The starting design is an antibody Fv set against a Fis family transcriptional regulator from Burkholderiaceae.

Target: MRRTPLSREQLLPIAPGKARTLSLKSHLALAALRQGHGNEDLASELLKTLYLTFFANEAEKRNGLFETFLAAELALKACIHHAVTADEWRLDPSHCEVIEAVLRAYDAQLASRSSFIMHLSG

Starting design: VH: QVQLVQSGAEVKKPGASVKVSCKASGYTFTDFLTHWVRQAPGQGLEWMGYIKPSKGTAKYNEKFRGKATMTSDTSASTAYMELSSLRSDDTAVYYCARTLRDGFGFGYWGQGTTVTVSS VL: DIVMTQSPSTLSASVGDRVTITCKASQDVFFALAWYQQKPGKAPKLLISDADTLQSGVPSRFSGSGSGTEFTLTISSLQPDDFATYFCQQGGSRPFTFGQGTKLEIK

This is the structural model for those sequences.
């Protein structure tokens, strides 16, 4: 899609309840992979979240996430490769840290979108 | 050096069963899953499932649950797949395969075992 | 199940041609995509792992690209040994499904 087709302040709003649900889903997927209780669906959902976070970051022209995103992408790549070889859906602790950093950025994006409606009223 | 050598061709009647073997060499058998893939005459490839030799557990493509039983003998470095209640549409070449150590892909394949089911 | 759709199903080409085969996944498989070559009566041979990683012993005229849902296998200058059937396979989610195949024939 085109970059910032509208202004960044016009990102689609999200109800706070939905924002909390999306955040929880992502963190639970990471927790499952940390504990070796993950699966291909949870890994796929995390990958989608990483890309959504990256593209939203690009659309808002924010700095400082690119290397972290690359590391998180590679970490999930390694997890998928290991799972095919050994049937273990587990992330190493260091890989979990980089993915968690991206999820924190995702949480910030969700929070911004959930508060957007309040600011428009002013 | 990695080799997967399968048992020979089989001709069976409908209703019978068959057990295909896949003997591994050149690597630590219990470090890797052994996958099974079938190819019906003139058709594409279908992933059937795998056996995890270190645990003795299998995962199946749902299409083959109840048809295929995958087991292994770690002392013989051999994987097995048994097909039950054979029908004519079970006629195919059956391959065993192993993944790469790093990355997704089946880098090593058995030579294939032809199973023919006919009256 | 993730459906892998290859195009074209059959491709006629001459020695020296540049050939492109496409594989589309019904769901995001990110980079977990392998390409295989199969000749009649033989087991498949792995050419490309992880969408773009050329396997040892595979000629450099073969290359792979793509991620997510669309992937391409390219043969830059077709050789007589390359006439075969080509399959893609996804490794993102069980069952690890294959494409239906592309038969590359000599023109």
């Amino acid at each position: 899609m085109r970059r910032t087709p509208l202004s960044r302040e016009q990102l689609l709003p999200i109800a706070p309840g939905k924002a909390r649900t999306l955040s929880l889903k992502s963190h639970l997927a990471l927790a499952a992979l940390r504990q070796g209780h993950g699966n291909e669906d949870l890994a796929s959902e995390l990958l989608k979240t990483l890309y959504l976070t990256f593209f939203a970051n690009e659309a808002e022209k924010r700095n400082g996430l690119f290397e972290t995103f690359l590391a998180a992408e590679l970490a999930l790549k390694a997890c998928i490769h290991h799972a095919v070889t050994a049937d273990e859906w587990r992330l190493d602790p260091s890989h979990c840290e980089v993915i968690e950093a991206v999820l924190r950025a995702y949480d910030a994006q969700l929070a911004s979108r959930s508060s957007f409606i309040m600011h428009l009223s002013g | 050096q990695v080799q997967l050598v399968q048992s020979g061709a089989e001709v069976k009647k409908p209703g019978a069963s068959v057990k295909v073997s896949c003997k591994a060499s050149g690597y630590t058998f219990t470090d890797f899953l052994t996958h099974w893939v079938r190819q019906a005459p003139g058709q594409g490839l279908e992933w059937m499932g795998y056996i995890k030799p270190s645990k003795g557990t299998a995962k199946y493509n749902e299409k083959f649950r109840g048809k295929a039983t995958m087991t292994s003998d770690t002392s013989a470095s051999t994987a097995y797949m048994e097909l039950s209640s054979l029908r004519s549409d079970d006629t195919a070449v059956y391959y065993c395969a192993r993944t790469l150590r790093d990355g997704f892909g089946f880098g090593y394949w058995g030579q294939g075992t032809t199973v023919t089911v006919s009256s | 199940d993730i459906v892998m759709t290859q195009s074209p199903s059959t491709l006629s080409a001459s020695v020296g041609d540049r050939v492109t085969i496409t594989c589309k996944a019904s769901q995001d498989v990110f980079f977990a995509l392998a390409w295989y070559q199969q000749k009649p009566g033989k087991a498949p041979k792995l050419l490309i792992s992880d969408a773009d990683t050329l396997q040892s012993g595979v000629p450099s005229r073969f290359s792979g690209s793509g991620s997510g849902t669309e992937f391409t296998l390219t043969i830059s200058s077709l050789q007589p040994d390359d006439f075969a059937t080509y399959f893609c396979q996804q490794g993102g989610s069980r069952p690890f499904t294959f494409g239906q195949g592309t038969k590359l024939e000599i023109k």

All structures and binding outcomes here are computed, not measured. Numbering runs sequentially along each chain, and binder residues are marked heavy or light.

The heavy chain gathers around target Val84 to Asp87, where a helix runs into a loop. The light chain lies across helical surface that includes target Glu40, Leu47, Tyr51, Lys77 and His81. Each step alters the template, meaning the best design so far.

Problem: What do light D50Q and G92S do together?

Solution: The variant is expected to be a weaker binder, so the template stays. Light Asp50 in CDR-L2 hydrogen-bonds to target His81, while light Gly92 in CDR-L3 only grazes target Glu40. Disturbing that bond may matter, but the variant cannot be placed reliably, and neither substitution can be blamed alone.

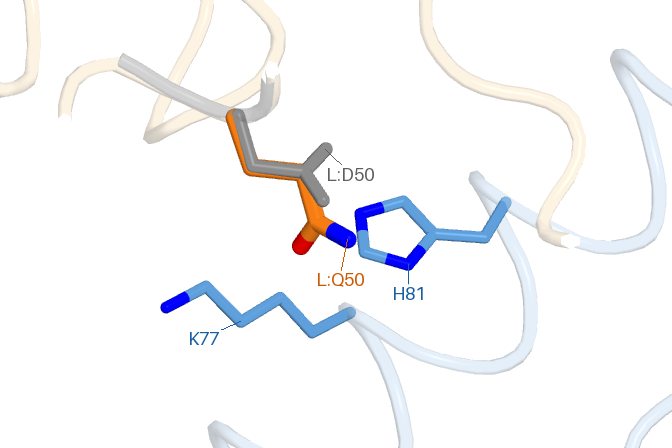
Light D50Q is overlaid on the template's pose, with the old side chain gray, the new one orange, and target Lys77 and His81 blue. Only one of the repeated predictions is pictured each time, with dashes for its possible hydrogen bonds; the text goes by what most predictions agree on, which may be fewer bonds.

Problem: How does heavy R101Q fare with light F30S?

Solution: A weaker binder is expected, and both are dropped. Heavy Arg101 in CDR-H3 hardly meets target Thr85, whereas light Phe30 in CDR-L1 rests against target Leu47, Tyr51 and Lys77. Losing the ring seems the likelier cost, though no dependable pose emerges to check this.

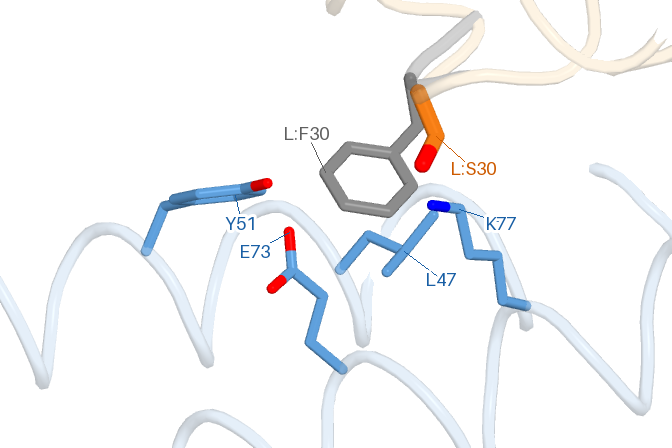
Light F30S is overlaid on the template's pose beside target Leu47, Tyr51 and Lys77.

Problem: What follows from light F30Y and P95T?

Solution: This design is expected to be a far stronger binder and becomes the template. The ring at light 30 keeps target Leu47 and trades Tyr51 and Lys77 for Ser44 and Ile80. Light 95, in CDR-L3, makes no lasting contact before or after. Elsewhere, heavy Thr99 gains a hydrogen bond to target Thr85, light Phe31 reaches target Ile80, and heavy Lys52 shifts toward target Glu88. This step alone cannot divide the credit.

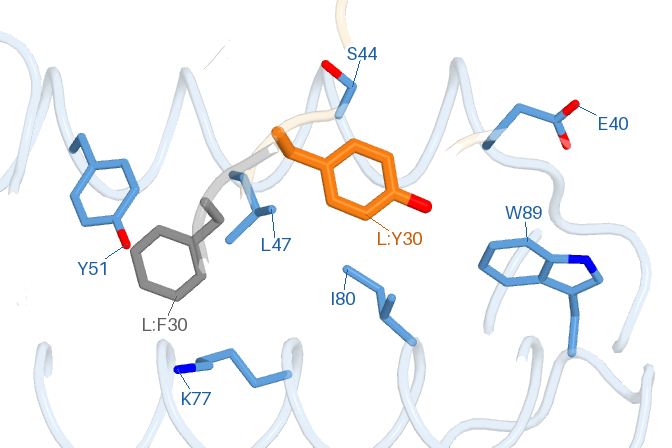
Light F30Y appears among target Ser44, Leu47, Tyr51, Lys77 and Ile80.

Problem: What about light D28P with G91E?

Solution: Expected binding is about the same, and the template stands. In CDR-L1, proline gives up a faint touch on target Ser44; in CDR-L3, glutamate skims target Val84 as glycine does. Heavy Phe104 gains packing on target Lys77 and Ile80, but heavy Lys52 loses its salt bridge to target Glu88, so gains and losses may cancel.

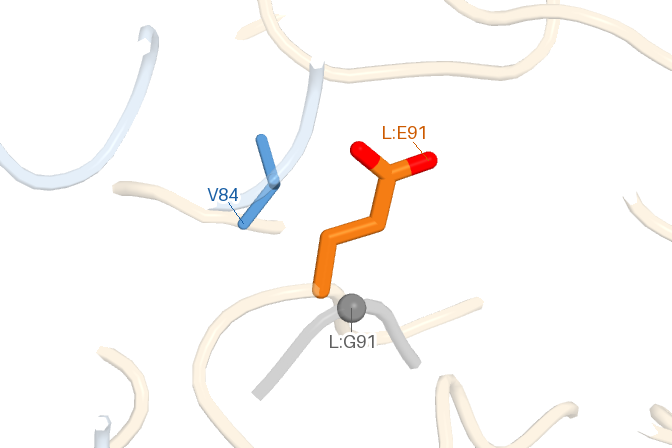
Light G91E is shown with target Val84.

Problem: What does light G92W do in CDR-L3?

Solution: The result is expected to be a stronger binder, and it is carried forward. Where glycine merely brushes target Glu40, tryptophan lies against Glu40, Ala43, Ser44, Leu47 and Ile80. Its broad ring probably helps by covering a partly hydrophobic patch spanning two helices. Light Tyr30 leaves target Ile80 and gains a hydrogen bond to target Ser44.

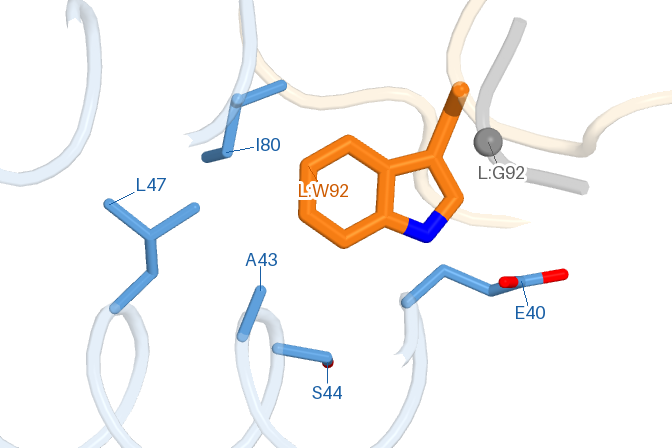
Light G92W is drawn with target Glu40, Ala43, Ser44, Leu47 and Ile80.

Problem: What happens when light T95P restores the proline?

Solution: A far weaker binder is expected, so threonine stays. Neither residue holds the target directly. With proline, neighbouring light Phe96 loses its packing on target Val84, although some contacts form elsewhere. Proline restricts the backbone and lacks an amide hydrogen, so it plausibly holds CDR-L3 in a less suitable shape.

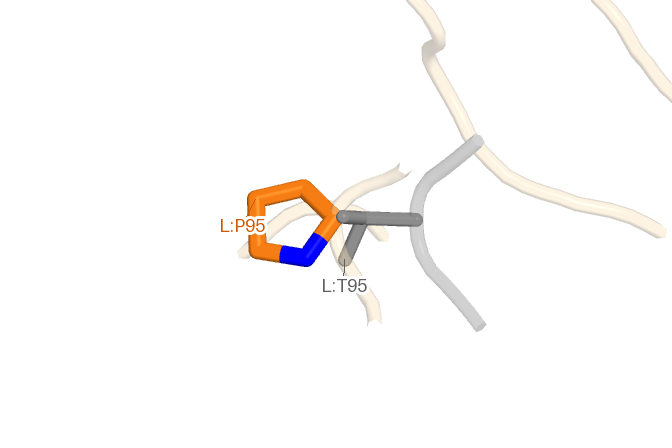
Light T95P is shown with no target residue near enough to draw.

Problem: How do heavy F32Q and light Y30D fare?

Solution: The pair is expected to make a weaker binder and is set aside. In CDR-H1, glutamine keeps little of phenylalanine's packing on target Thr85. Light Asp30 still hydrogen-bonds to target Ser44 and adds a salt bridge to Arg2, but leaves Leu47; light Trp92 also loses target Ala43 and Leu47. Lost packing may outweigh the new polar contacts, with each substitution's share unknown.

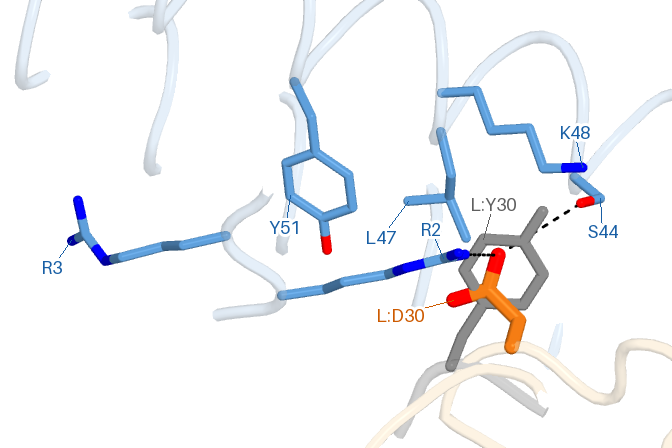
Light Y30D appears with target Arg2, Ser44, Leu47 and Lys48.

Problem: What does light Y30F do alone?

Solution: It is expected to be a comparable binder, and the template keeps tyrosine. Phenylalanine loses the hydrogen bond to target Ser44 but still covers Ser44 and Leu47, adding Lys48. The hydroxyl looks dispensable. Together with the proline reversal, this points to light P95T as the main source of the third step's gain.

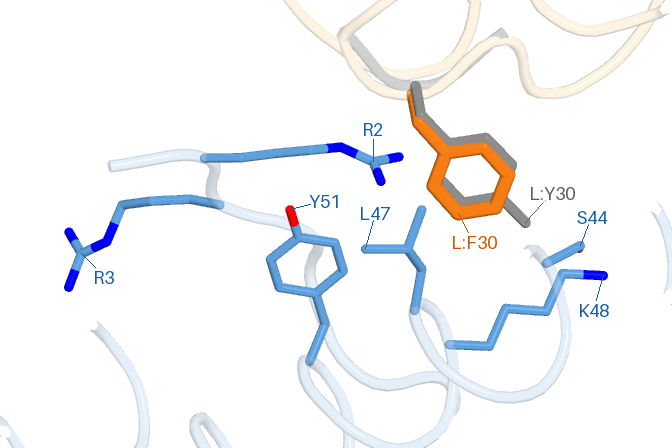
Light Y30F is shown near target Ser44, Leu47, Lys48 and Tyr51.

Problem: What is the effect of light R94K in CDR-L3?

Solution: Lysine is expected to give a weaker binder, so arginine remains. In the template, light Arg94 both packs against target Asp87 and forms a salt bridge with it. Lysine keeps only the bridge, and heavy Lys52 loses its own to target Glu88. Arginine's flat, broad tip may supply a fit that charge alone cannot.

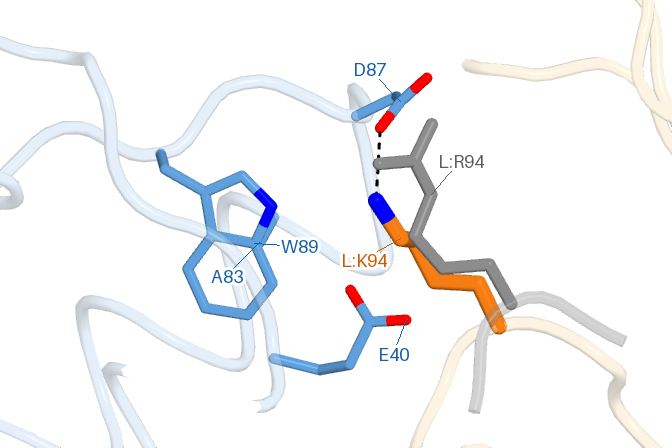
Light R94K is drawn with target Glu40, Ala83, Asp87 and Trp89.

Problem: How does heavy F104S in CDR-H3 compare?

Solution: The expectation is a weaker binder, and the template is unchanged. Phenylalanine leans on target Val84, while serine meets His81 instead. Heavy Thr99 and Leu100 lose their hydrogen bonds to target Thr85 as other backbone bonds form. The ring probably both covers the nonpolar valine and positions the loop.

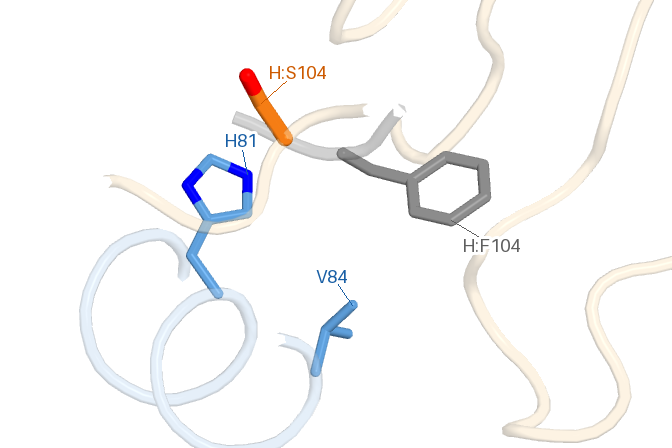
Heavy F104S appears beside target His81 and Val84.

Problem: What comes of heavy L33D in CDR-H1?

Solution: This variant is expected to be a far weaker binder and is dropped. Heavy Leu33 makes a backbone-to-backbone hydrogen bond with target Thr85 and nestles against Thr85, Ala86 and Asp87. The variant has no trustworthy pose, but aspartate would plausibly sacrifice packing and repel target Asp87.

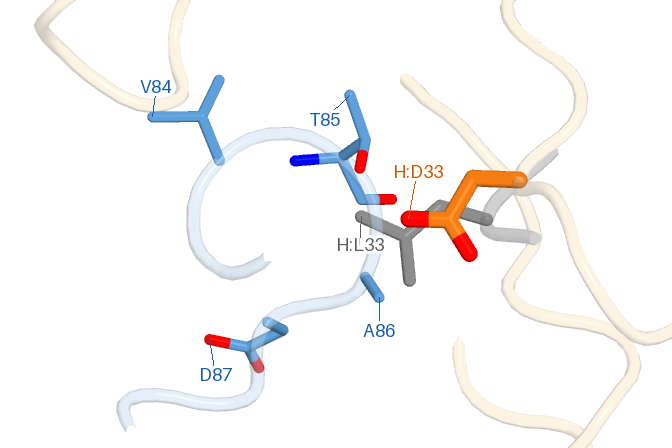
Heavy L33D is overlaid on the template's pose by target Val84, Thr85, Ala86 and Asp87.

Problem: What if heavy F32Y accompanies light Y30F?

Solution: An equally strong binder, roughly, is expected, and neither is adopted. Heavy Tyr32 sits on target Thr85 as phenylalanine does. Light Phe30 keeps packing on target Ser44 and Leu47, loses the hydrogen bond and adds Arg3 and Lys48. Both positions appear to accept either ring.

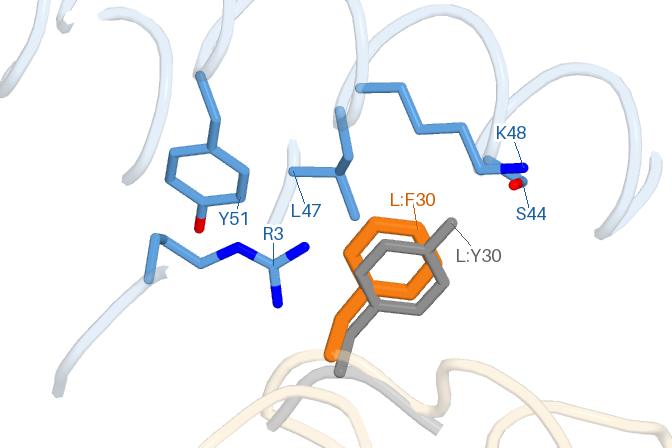
Light Y30F is shown among target Arg3, Ser44, Leu47 and Lys48.

Problem: What does heavy D31Q do in CDR-H1?

Solution: Expected binding hardly moves, and the template stays. Both side chains only graze target Thr85 and Ala86, so this charge probably contributes little.

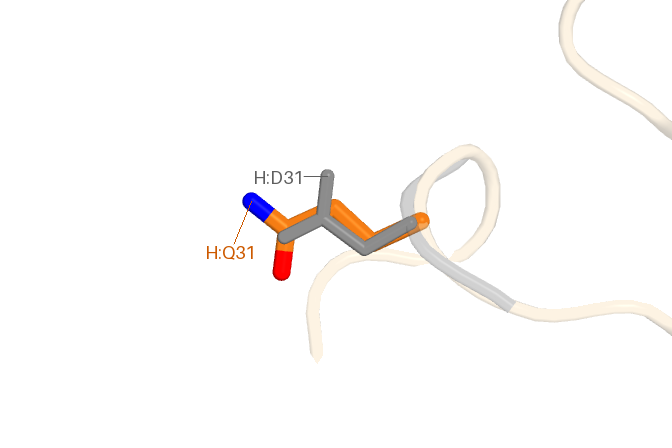
Heavy D31Q appears with no target residue close enough to draw.

Problem: How does light F31N in CDR-L1 fare?

Solution: It is expected to be a far weaker binder, so phenylalanine is kept. The ring lies against target Lys77 and Ile80, whereas asparagine scarcely reaches Lys77. Hydrogen bonds also vanish from light Asp50 to target His81, and from heavy Thr99 and Leu100 to target Thr85. This hydrophobic contact may help seat both chains.

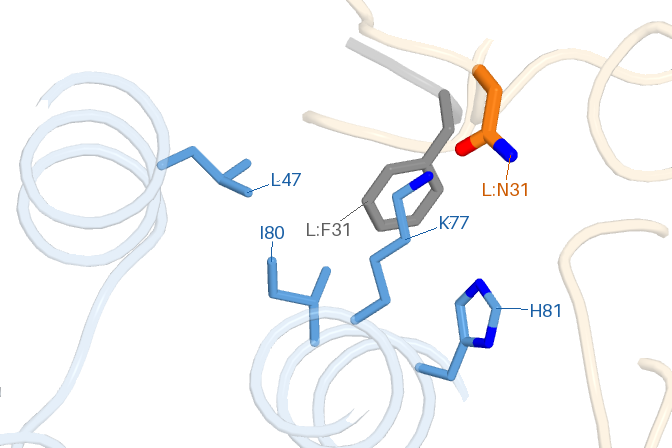
Light F31N is drawn with target Leu47, Lys77, Ile80 and His81.

Problem: What about light D52T in CDR-L2?

Solution: A similar binder is expected, and the template is retained. Neither residue makes a persistent target contact, which likely explains the indifference.

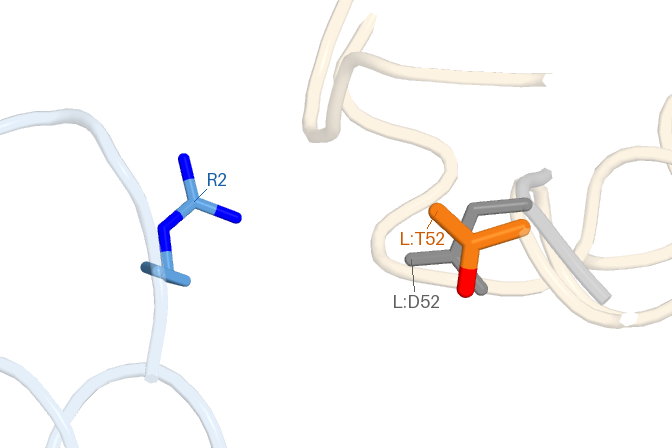
Light D52T is shown with target Arg2.

The best design overall carries light F30Y, G92W and P95T. It is expected to be a far stronger binder than the start, with moderate confidence in its predicted interface.

Final design: VH: QVQLVQSGAEVKKPGASVKVSCKASGYTFTDFLTHWVRQAPGQGLEWMGYIKPSKGTAKYNEKFRGKATMTSDTSASTAYMELSSLRSDDTAVYYCARTLRDGFGFGYWGQGTTVTVSS VL: DIVMTQSPSTLSASVGDRVTITCKASQDVYFALAWYQQKPGKAPKLLISDADTLQSGVPSRFSGSGSGTEFTLTISSLQPDDFATYFCQQGWSRTFTFGQGTKLEIK

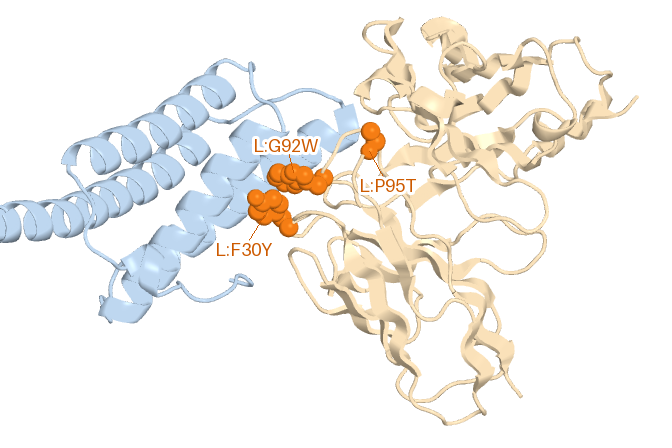
The whole final complex shows the target in pale blue, the binder in pale orange, and side chains that differ from the start as orange spheres.

Against this target, the predictions favor aromatic cover on the helices: light Trp92 over target Ala43, Leu47 and Ile80, light Phe31 on target Lys77 and Ile80, and heavy Phe104 with light Phe96 on target Val84. Either phenylalanine or tyrosine appears to serve at light 30 and heavy 32. Around target Thr85 to Glu88, they favor leucine at heavy 33 and arginine at light 94, alongside polar contacts from heavy Tyr50, Lys52, Thr99 and the Leu100 backbone. Threonine is preferred to proline at light 95, probably for loop shape. They count against exchanging contact rings for small or polar side chains, placing an acid at heavy 33, and treating lysine as a substitute for light Arg94.